# Designing a nanobody against a Leptospira STAS domain-containing protein

Target, the Leptospira STAS domain-containing protein: MVVSFDEVAFEELKSVLALVFYQFNLHVKINLSRVKILPLPVAMKLLSFGFDLRLKSRTLVIEGASVSFKKLIRFYRMDRAILIL

Starting nanobody, numbered sequentially along its chain: EVQLLESGGGLVQPGGSLRLSCAASGRIDSSYVMGWFRQAPGKGREFVATINLGDGSAYYGDSVKGRFTISRDNSKNTAYLQMNSLRAEDTAVYYCAALRVVGGVLNFDNYGLYWGQGTQVTVSS

In silico complex, binder last:
């Protein structure tokens, strides 16, 4: 099933990320396989979150990233901070 | 499933205190974190505090650190937010949230996040 992002879904994601950020000892894995279109603001939030985790020696793991999101990660040189599966 | 019911909101003068409660019903256990968010009119939802039900560790947003305290009572499956030294900018609807943190995998269409209906806190002279 294809999942589309709207403002409500984005607010939910931000809330989840805030809660899991404080879960020390946990790397964070996000599965994007069911997301056809990842809006730029959401992609940038995920990059920012990956950077924040890296500052805490934690890793953001992305499963099912689109080609365009992989290019964005590489453009911002986040390929060492965000693990693509 | 988990249902969350907030209580304890109200009207208070600047400098005053309030204690919010969030009672969880259903299957909630030590694998959950609970937290509080708030939303003032015309603003986005802001993280306030979180507590890990397993080890009791608590963390706070910068705007409330030192003034608010989150705690839990696992026998009642309830989280509390003690709000001291309240200011006008604390005026908001306060929402309780619960998230199961087993496995660490977040599926974009199903996070396992639960919300209460919110309780109004108004800080006004």
């Amino acid at each position: 099933m294809v999942v589309s992002f709207d403002e409500v879904a984005f607010e939910e994601l931000k809330s989840v990320l805030a809660l899991v950020f404080y879960q020390f000892n946990l790397h964070v894995k996000i599965n994007l396989s069911r997301v056809k279109i990842l809006p730029l603001p959401v992609a940038m939030k995920l990059l920012s979150f990956g950077f924040d985790l890296r500052l805490k020696s934690r890793t953001l793991v992305i499963e099912g990233a689109s080609v365009s999101f992989k290019k964005l990660i590489r453009f911002y040189r986040m390929d060492r901070a965000i693990l693509i599966l | 499933e988990v249902q969350l019911l907030e209580s304890g909101g109200g009207l208070v003068q600047p400098g005053g205190s309030l204690r919010l409660s969030c009672a969880a019903s259903g299957r909630i256990d030590s694998s959950y974190v609970m937290g509080w968010f708030r939303q003032a009119p015309g603003k986005g939802r802001e993280f306030v505090a979180t507590i890990n039900l397993g080890d009791g560790s608590a963390y706070y947003g910068d705007s409330v650190k030192g003034r608010f305290t989150i705690s839990r009572d696992n026998s009642k499956n309830t989280a509390y937010l003690q709000m001291n030294s309240l200011r006008a900018e604390d005026t908001a609807v306060y929402y309780c949230a619960a998230l199961r943190v087993v496995g660490g995998v977040l599926n974009f269409d199903n996070y396992g996040l639960y919300w209460g209906q919110g309780t109004q806190v108004t800080v006004s002279s």

All structures and binding outcomes here are computed predictions, not measurements.

## Round 1

The first variant is p.Leu106Phe/p.Gly112Lys, both in the binder's CDR3 loop. Leu106 packs against target Val16 and Ile30 and forms backbone hydrogen bonds with target Lys29 and Asn31; Gly112 has no steady contact. If these mutations are made, binding is predicted to be better, so the variant becomes the template.

Phe106 lies against target helix residues Val16 and Val20, and its backbone pairing shifts along the target strand to His27 and Lys29. Binder Gly104 and Phe108 now pair with target His27 and Lys29, respectively. The ring may suit this hydrophobic surface, though Lys112, which makes no lasting contact, could contribute indirectly.

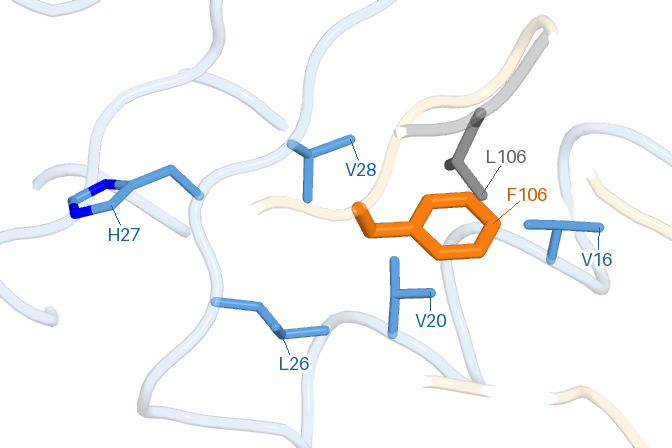
The p.Leu106Phe site near target Val16, Val20 and His27, with the old binder overlaid on the new pose (old side chain gray, new orange, target blue). Each close-up shows one of several predicted models, with close polar atoms joined by dashes; the discussion ignores those that don't recur across predictions.

## Round 2

In CDR2, p.Tyr59Arg replaces a ring resting on target Tyr22 and Phe24. Judged against the template, the variant's predicted hold is looser, and Tyr59 stays.

Arg59 still touches target Tyr22 and hydrogen-bonds to its backbone, but loses Phe24. A charged group may be a poor match for this aromatic patch.

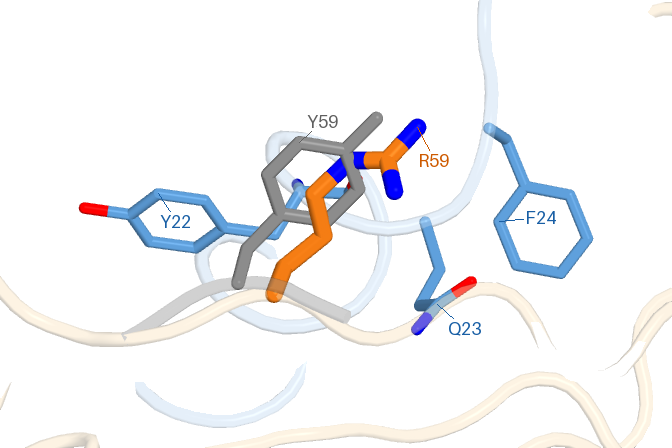
The p.Tyr59Arg site with target Tyr22, Gln23 and Phe24.

## Round 3

The mutation p.Arg100Tyr alters a CDR3 residue with no steady target contact. Our model estimates that binding is essentially unchanged, and the template keeps Arg100.

Tyr100 does not engage the target either, which probably explains why trading a charge for a ring matters so little.

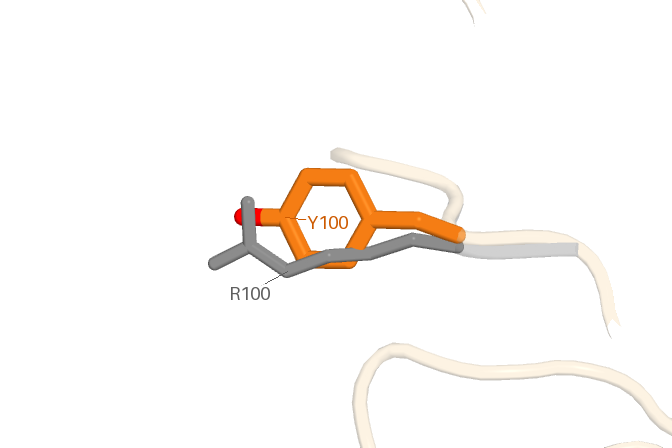
The p.Arg100Tyr site, with no target residue near enough to draw.

## Round 4

Next, p.Phe106Met removes the ring that lies against target Val16 and Val20. The modelled interface is plausibly less stable, so Phe106 is retained.

Met106 keeps target Val16 and the backbone bond to Lys29, but loses Val20 and the bond to His27. CDR2 contacts also rearrange. A flexible chain seems to fill this site less well than a broad, rigid ring.

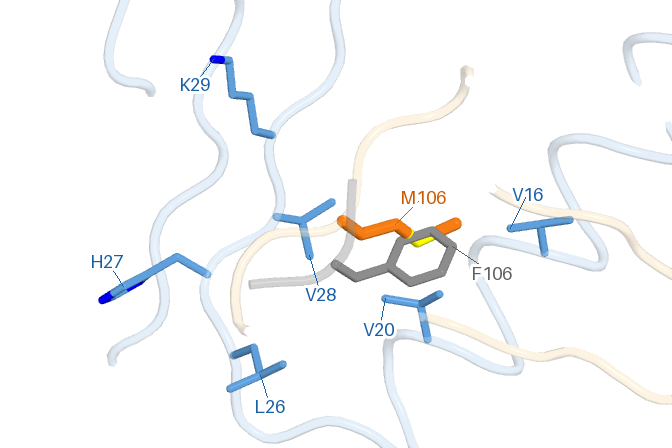
The p.Phe106Met site with target Val16, Val20, His27 and Lys29.

## Round 5

In CDR1, p.Gly35Arg adds a long side chain where glycine only grazes target Leu19. As a result, much predicted affinity is lost, and the mutation is dropped.

Arg35 hydrogen-bonds to target Ser15 and presses on Val16 and Leu19. However, the pose shifts, and binder Phe37 loses target Ala18 and Leu19. Arginine probably needs more room than the close-fitting helix allows.

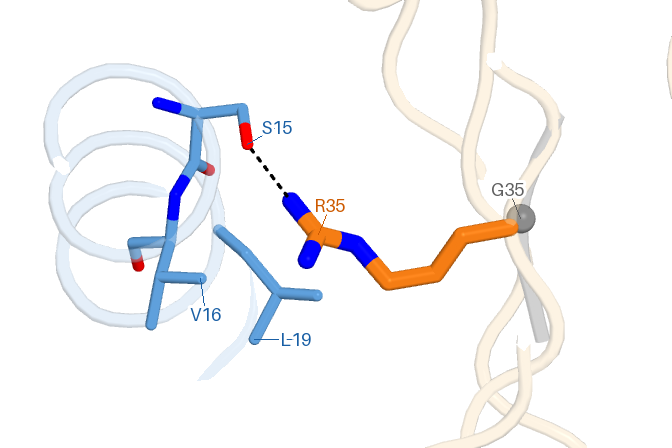
The p.Gly35Arg site with target Ser15, Val16 and Leu19, the old binder overlaid on the new pose.

## Round 6

The variant p.Gly104Leu/p.Phe106Ser/p.Leu113Gln alters three CDR3 positions. Gly104 pairs with target His27, Phe106 covers target Val16 and Val20, and Leu113 touches target Glu12 and Val16. The combination seems to diminish predicted affinity sharply, and the template stands.

Leu104 meets target Leu26 but loses the backbone bond, Ser106 gives up both its packing and its strand pairing, and Gln113 retains only target Val16. Losing the ring is a likely cost, consistent with round 4, but the three effects cannot be separated.

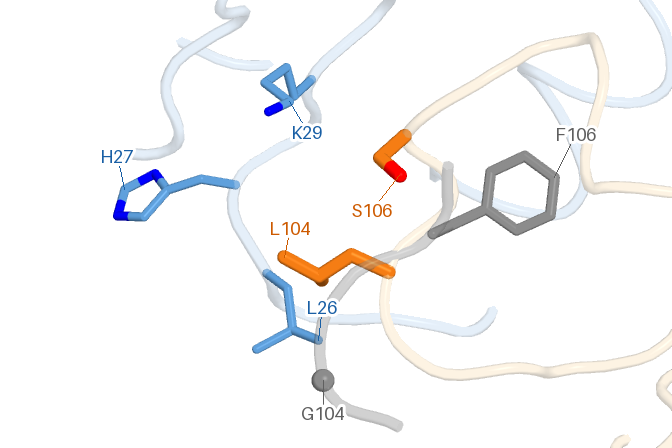
The p.Gly104Leu and p.Phe106Ser sites with target Leu26, His27 and Lys29, the old binder overlaid on the new pose.

## Round 7

In p.Leu99Thr/p.Asp109Lys, one CDR3 mutation shortens a leucine resting on target Leu19. The other reverses the charge of a residue that touches target Met1 and hydrogen-bonds to Asn31. With both made, binding is expected to be far poorer, and neither is kept.

Thr99 still meets target Leu19, while Lys109 only brushes target Val3. The pose shifts, and binder residues 104 and 106 lose their bonds to target His27. Either mutation could be unsettling the loop.

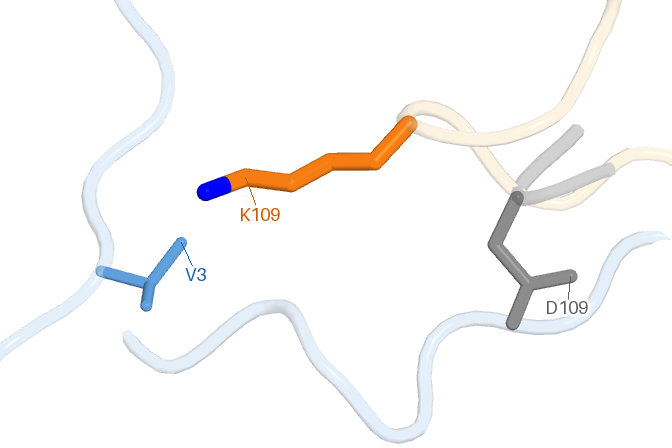
The p.Asp109Lys site with target Val3, the old binder overlaid on the new pose.

## Round 8

The mutation p.Leu99Ile changes the branching of the side chain against target Leu19. Compared with the template, the predicted hold is neither firmer nor looser, so Leu99 remains.

Ile99 keeps target Leu19 and adds Val16, while binder Asp109 loses its hydrogen bond to target Asn31. Either hydrophobic isomer appears adequate here.

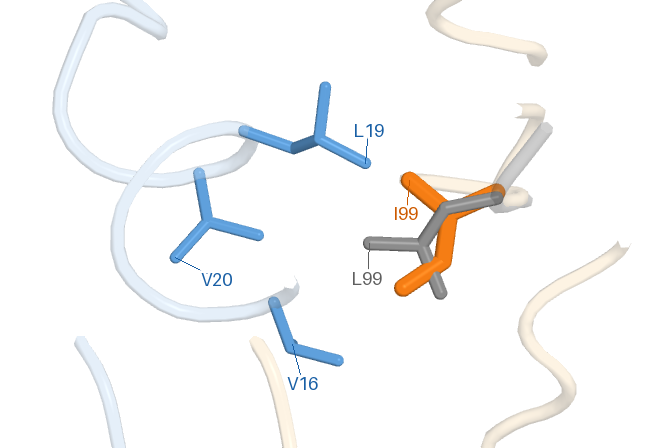
The p.Leu99Ile site with target Val16, Leu19 and Val20.

## Round 9

With p.Tyr59Met, the ring against target Tyr22 and Phe24 becomes a flexible, nonpolar chain. Our model estimates no real change in binding, and Tyr59 is kept.

Met59 touches target Tyr22 but not Phe24. Arginine also lost Phe24, so its poorer result more likely reflects charge or shape than that missing contact.

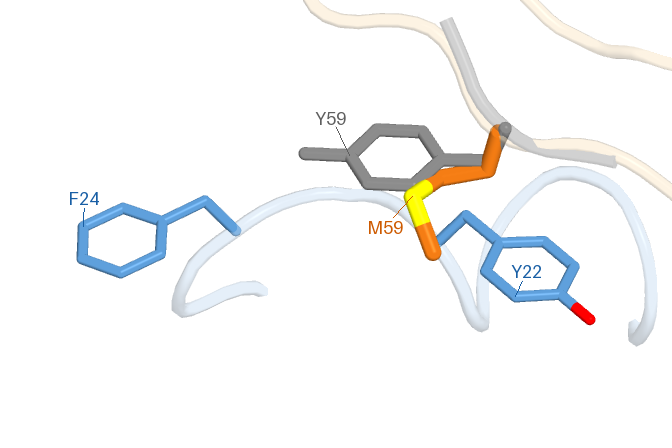
The p.Tyr59Met site with target Tyr22 and Phe24.

## Round 10

The variant p.Gly104Leu/p.Val105Gln/p.Asp109Tyr changes residues along the target strand. Gly104 pairs with target His27, Val105 packs against that histidine, and Asp109 contacts target Met1 and Asn31. The predicted interface is plausibly less stable, and the template is unchanged.

Leu104 and Gln105 scarcely reach target His27, and Tyr109 touches target Asn31 without a hydrogen bond. Weakened attachment at both ends of the strand may explain the result, though no single mutation can be blamed.

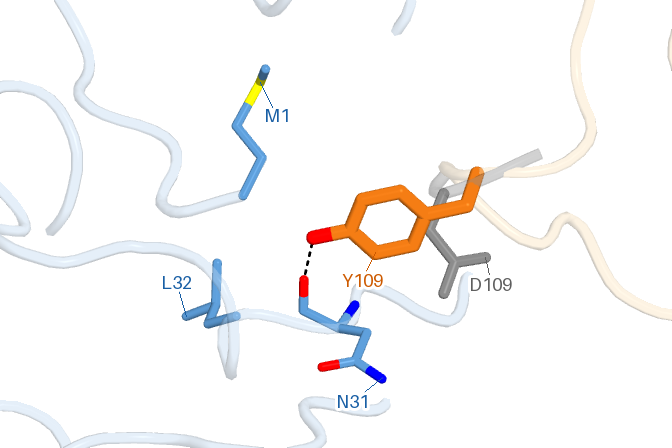
The p.Asp109Tyr site with target Met1, Asn31 and Leu32.

## Round 11

In CDR3, p.Phe108Leu replaces a ring lodged against target Leu13, Val16 and Ile30. As a result, predicted affinity is gained, and this variant becomes the template.

Leu108 keeps target Leu13, Ile30 and the backbone bond to Lys29, and exchanges Val16 for Leu17 and Val28. The smaller, branched side chain probably fits better between helix and strand.

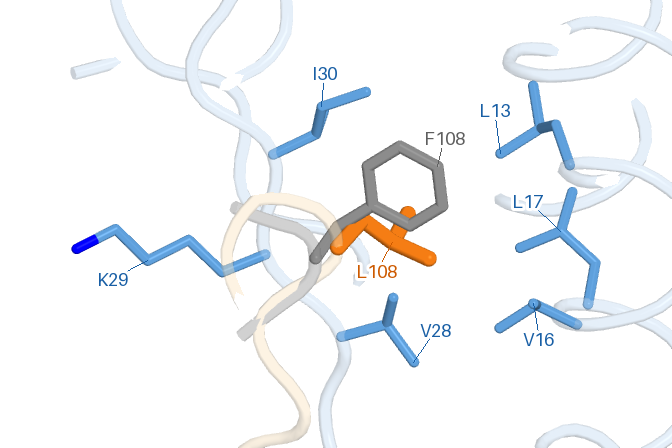
The p.Phe108Leu site with target Leu13, Leu17, Val28 and Ile30.

## Round 12

The next CDR3 variant is p.Val102Ile/p.Gly103Pro/p.Asp109Ser. Val102 has no steady contact, Gly103 grazes target Leu26, and Asp109 touches target Met1, Ile30 and Asn31. The combination seems to enhance predicted affinity, and all three mutations enter the template.

Ile102 and Pro103 only skim target Leu26, while Ser109 keeps just the hydrogen bond to the target Asn31 backbone. Binder Val105 gains target Val28 and Lys29, and binder Asn107 also meets Lys29. Proline may stiffen the loop, or serine may let it settle closer; their contributions are unresolved.

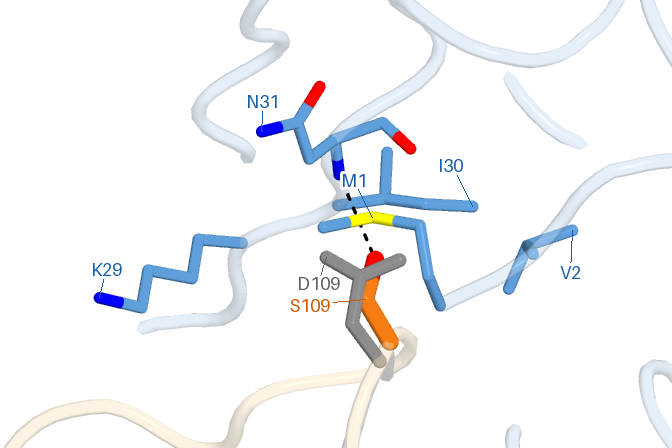
The p.Asp109Ser site with target Met1, Ile30 and Asn31.

## Round 13

The pair p.Gly104Asn/p.Phe106Gln introduces polar amides. Both original residues pair with target His27, and Phe106 also covers target Val16, Val20 and Leu26. If these mutations are made, binding is likely to be much poorer in the model, so both are discarded.

Asn104 has no steady contact, and Gln106 keeps only its backbone bond to target Lys29. Lost hydrophobic cover and shorter strand pairing are both plausible causes.

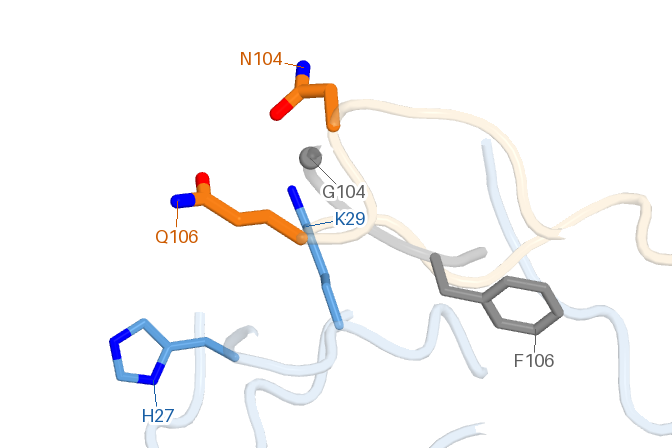
The p.Gly104Asn and p.Phe106Gln sites with target His27 and Lys29, the old binder overlaid on the new pose.

## Round 14

In p.Leu99His/p.Ser109Thr, the residues replaced are the leucine against target Leu19 and the serine bonded to the target Asn31 backbone. Judged against the template, the predicted hold is far looser, and neither mutation is adopted.

His99 hardly touches target Leu19, Thr109 loses the hydrogen bond, and several CDR2 contacts disappear. Histidine may be too polar for its site, or threonine's extra methyl group may obstruct bonding.

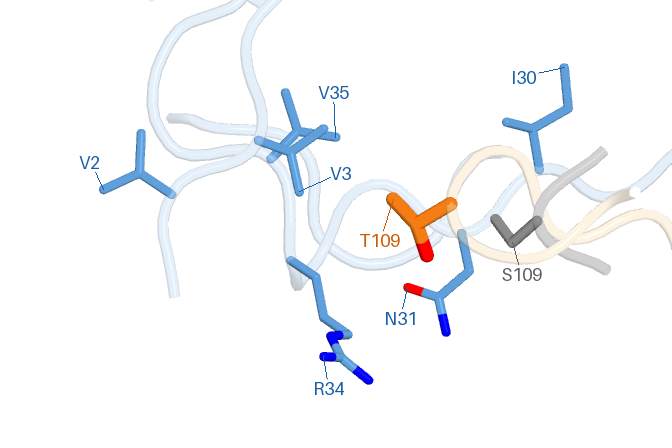
The p.Ser109Thr site with target Val3, Asn31 and Arg34.

## Round 15

The mutation p.Leu108Val shortens the side chain contacting target Leu13, Leu17, Val28 and Ile30. Our model estimates that it diminishes binding, so Leu108 stays.

Val108 remains against target Lys29 and Ile30 but no longer reaches Leu13, Leu17 or Val28. Together with round 11, this suggests a preferred size: valine is too short and phenylalanine too bulky.

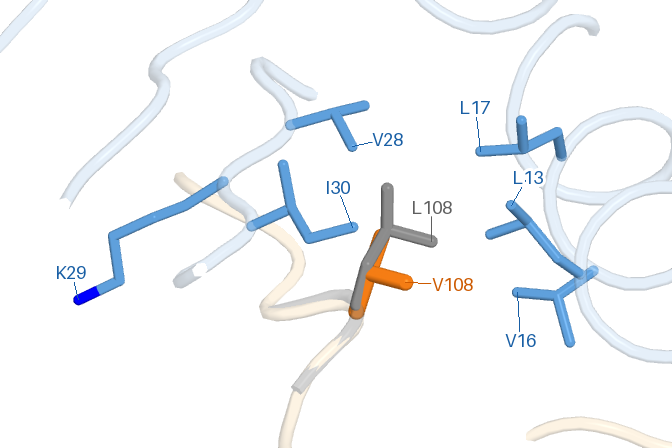
The p.Leu108Val site with target Leu13, Leu17, Val28 and Ile30.

## Round 16

The variant p.Gly104Phe/p.Phe106Val/p.Tyr111Asn replaces the glycine paired with target His27, the ring covering target Val16, Val20 and Leu26, and a CDR3 tyrosine against target Glu12 and Val16. The modelled interface is plausibly much less stable, and the template is retained.

Phe104 and Val106 preserve the backbone bonds, but Val106 loses target Val16 and Val20, and Asn111 makes no steady contact. Strand pairing apparently cannot make up for lost helix packing, although the mutations are not tested separately.

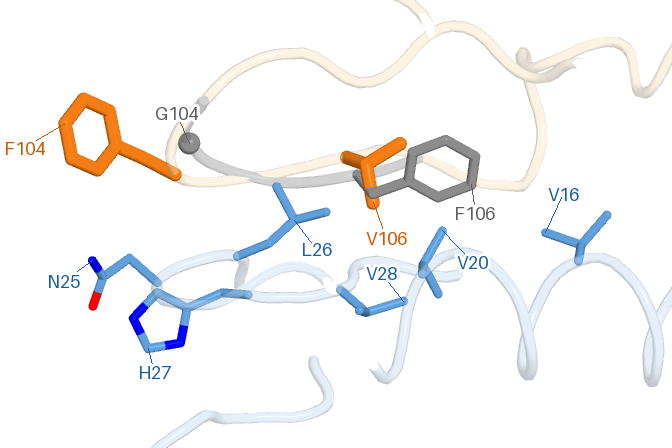
The p.Gly104Phe and p.Phe106Val sites with target Val16, Val20, Leu26 and His27.

## The final design

The best design comes from round 12 and carries p.Val102Ile/p.Gly103Pro/p.Leu106Phe/p.Phe108Leu/p.Asp109Ser/p.Gly112Lys. It is predicted to bind far better than the starting nanobody, with a confidently modelled interface.

Final sequence: EVQLLESGGGLVQPGGSLRLSCAASGRIDSSYVMGWFRQAPGKGREFVATINLGDGSAYYGDSVKGRFTISRDNSKNTAYLQMNSLRAEDTAVYYCAALRVIPGVFNLSNYKLYWGQGTQVTVSS

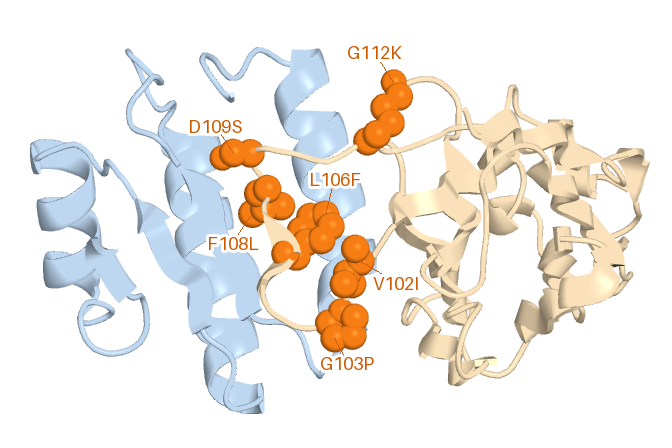
The whole final complex, with the target pale blue, the binder pale orange and side chains that differ from the start as orange spheres.

## What the target wants from a binder

The predictions favor a CDR3 that pairs with the target strand at His27 and Lys29 while covering the adjacent hydrophobic helix surface. The clearest binder preferences are phenylalanine at 106, over target Val16, Val20 and Leu26, and leucine at 108, between helix and strand. Gly104 and a small, hydrogen-bonding Ser109 flank them, although the evidence for these comes only from combined mutations.

Along the target helix, Leu19 is suited by leucine or isoleucine at binder position 99, and Tyr22 by tyrosine or methionine at binder position 59. Binder Phe37, Phe47, Tyr111 and Leu113 supply further packing, and binder Asn52 hydrogen-bonds to target Gln23.

The predictions disfavor arginine at binder positions 35 and 59, methionine at 106 and valine at 108. Combinations placing polar residues at 99 or 106 also fare badly. A new hydrogen bond or a larger side chain appears to matter less than a close hydrophobic fit with the strand pairing intact.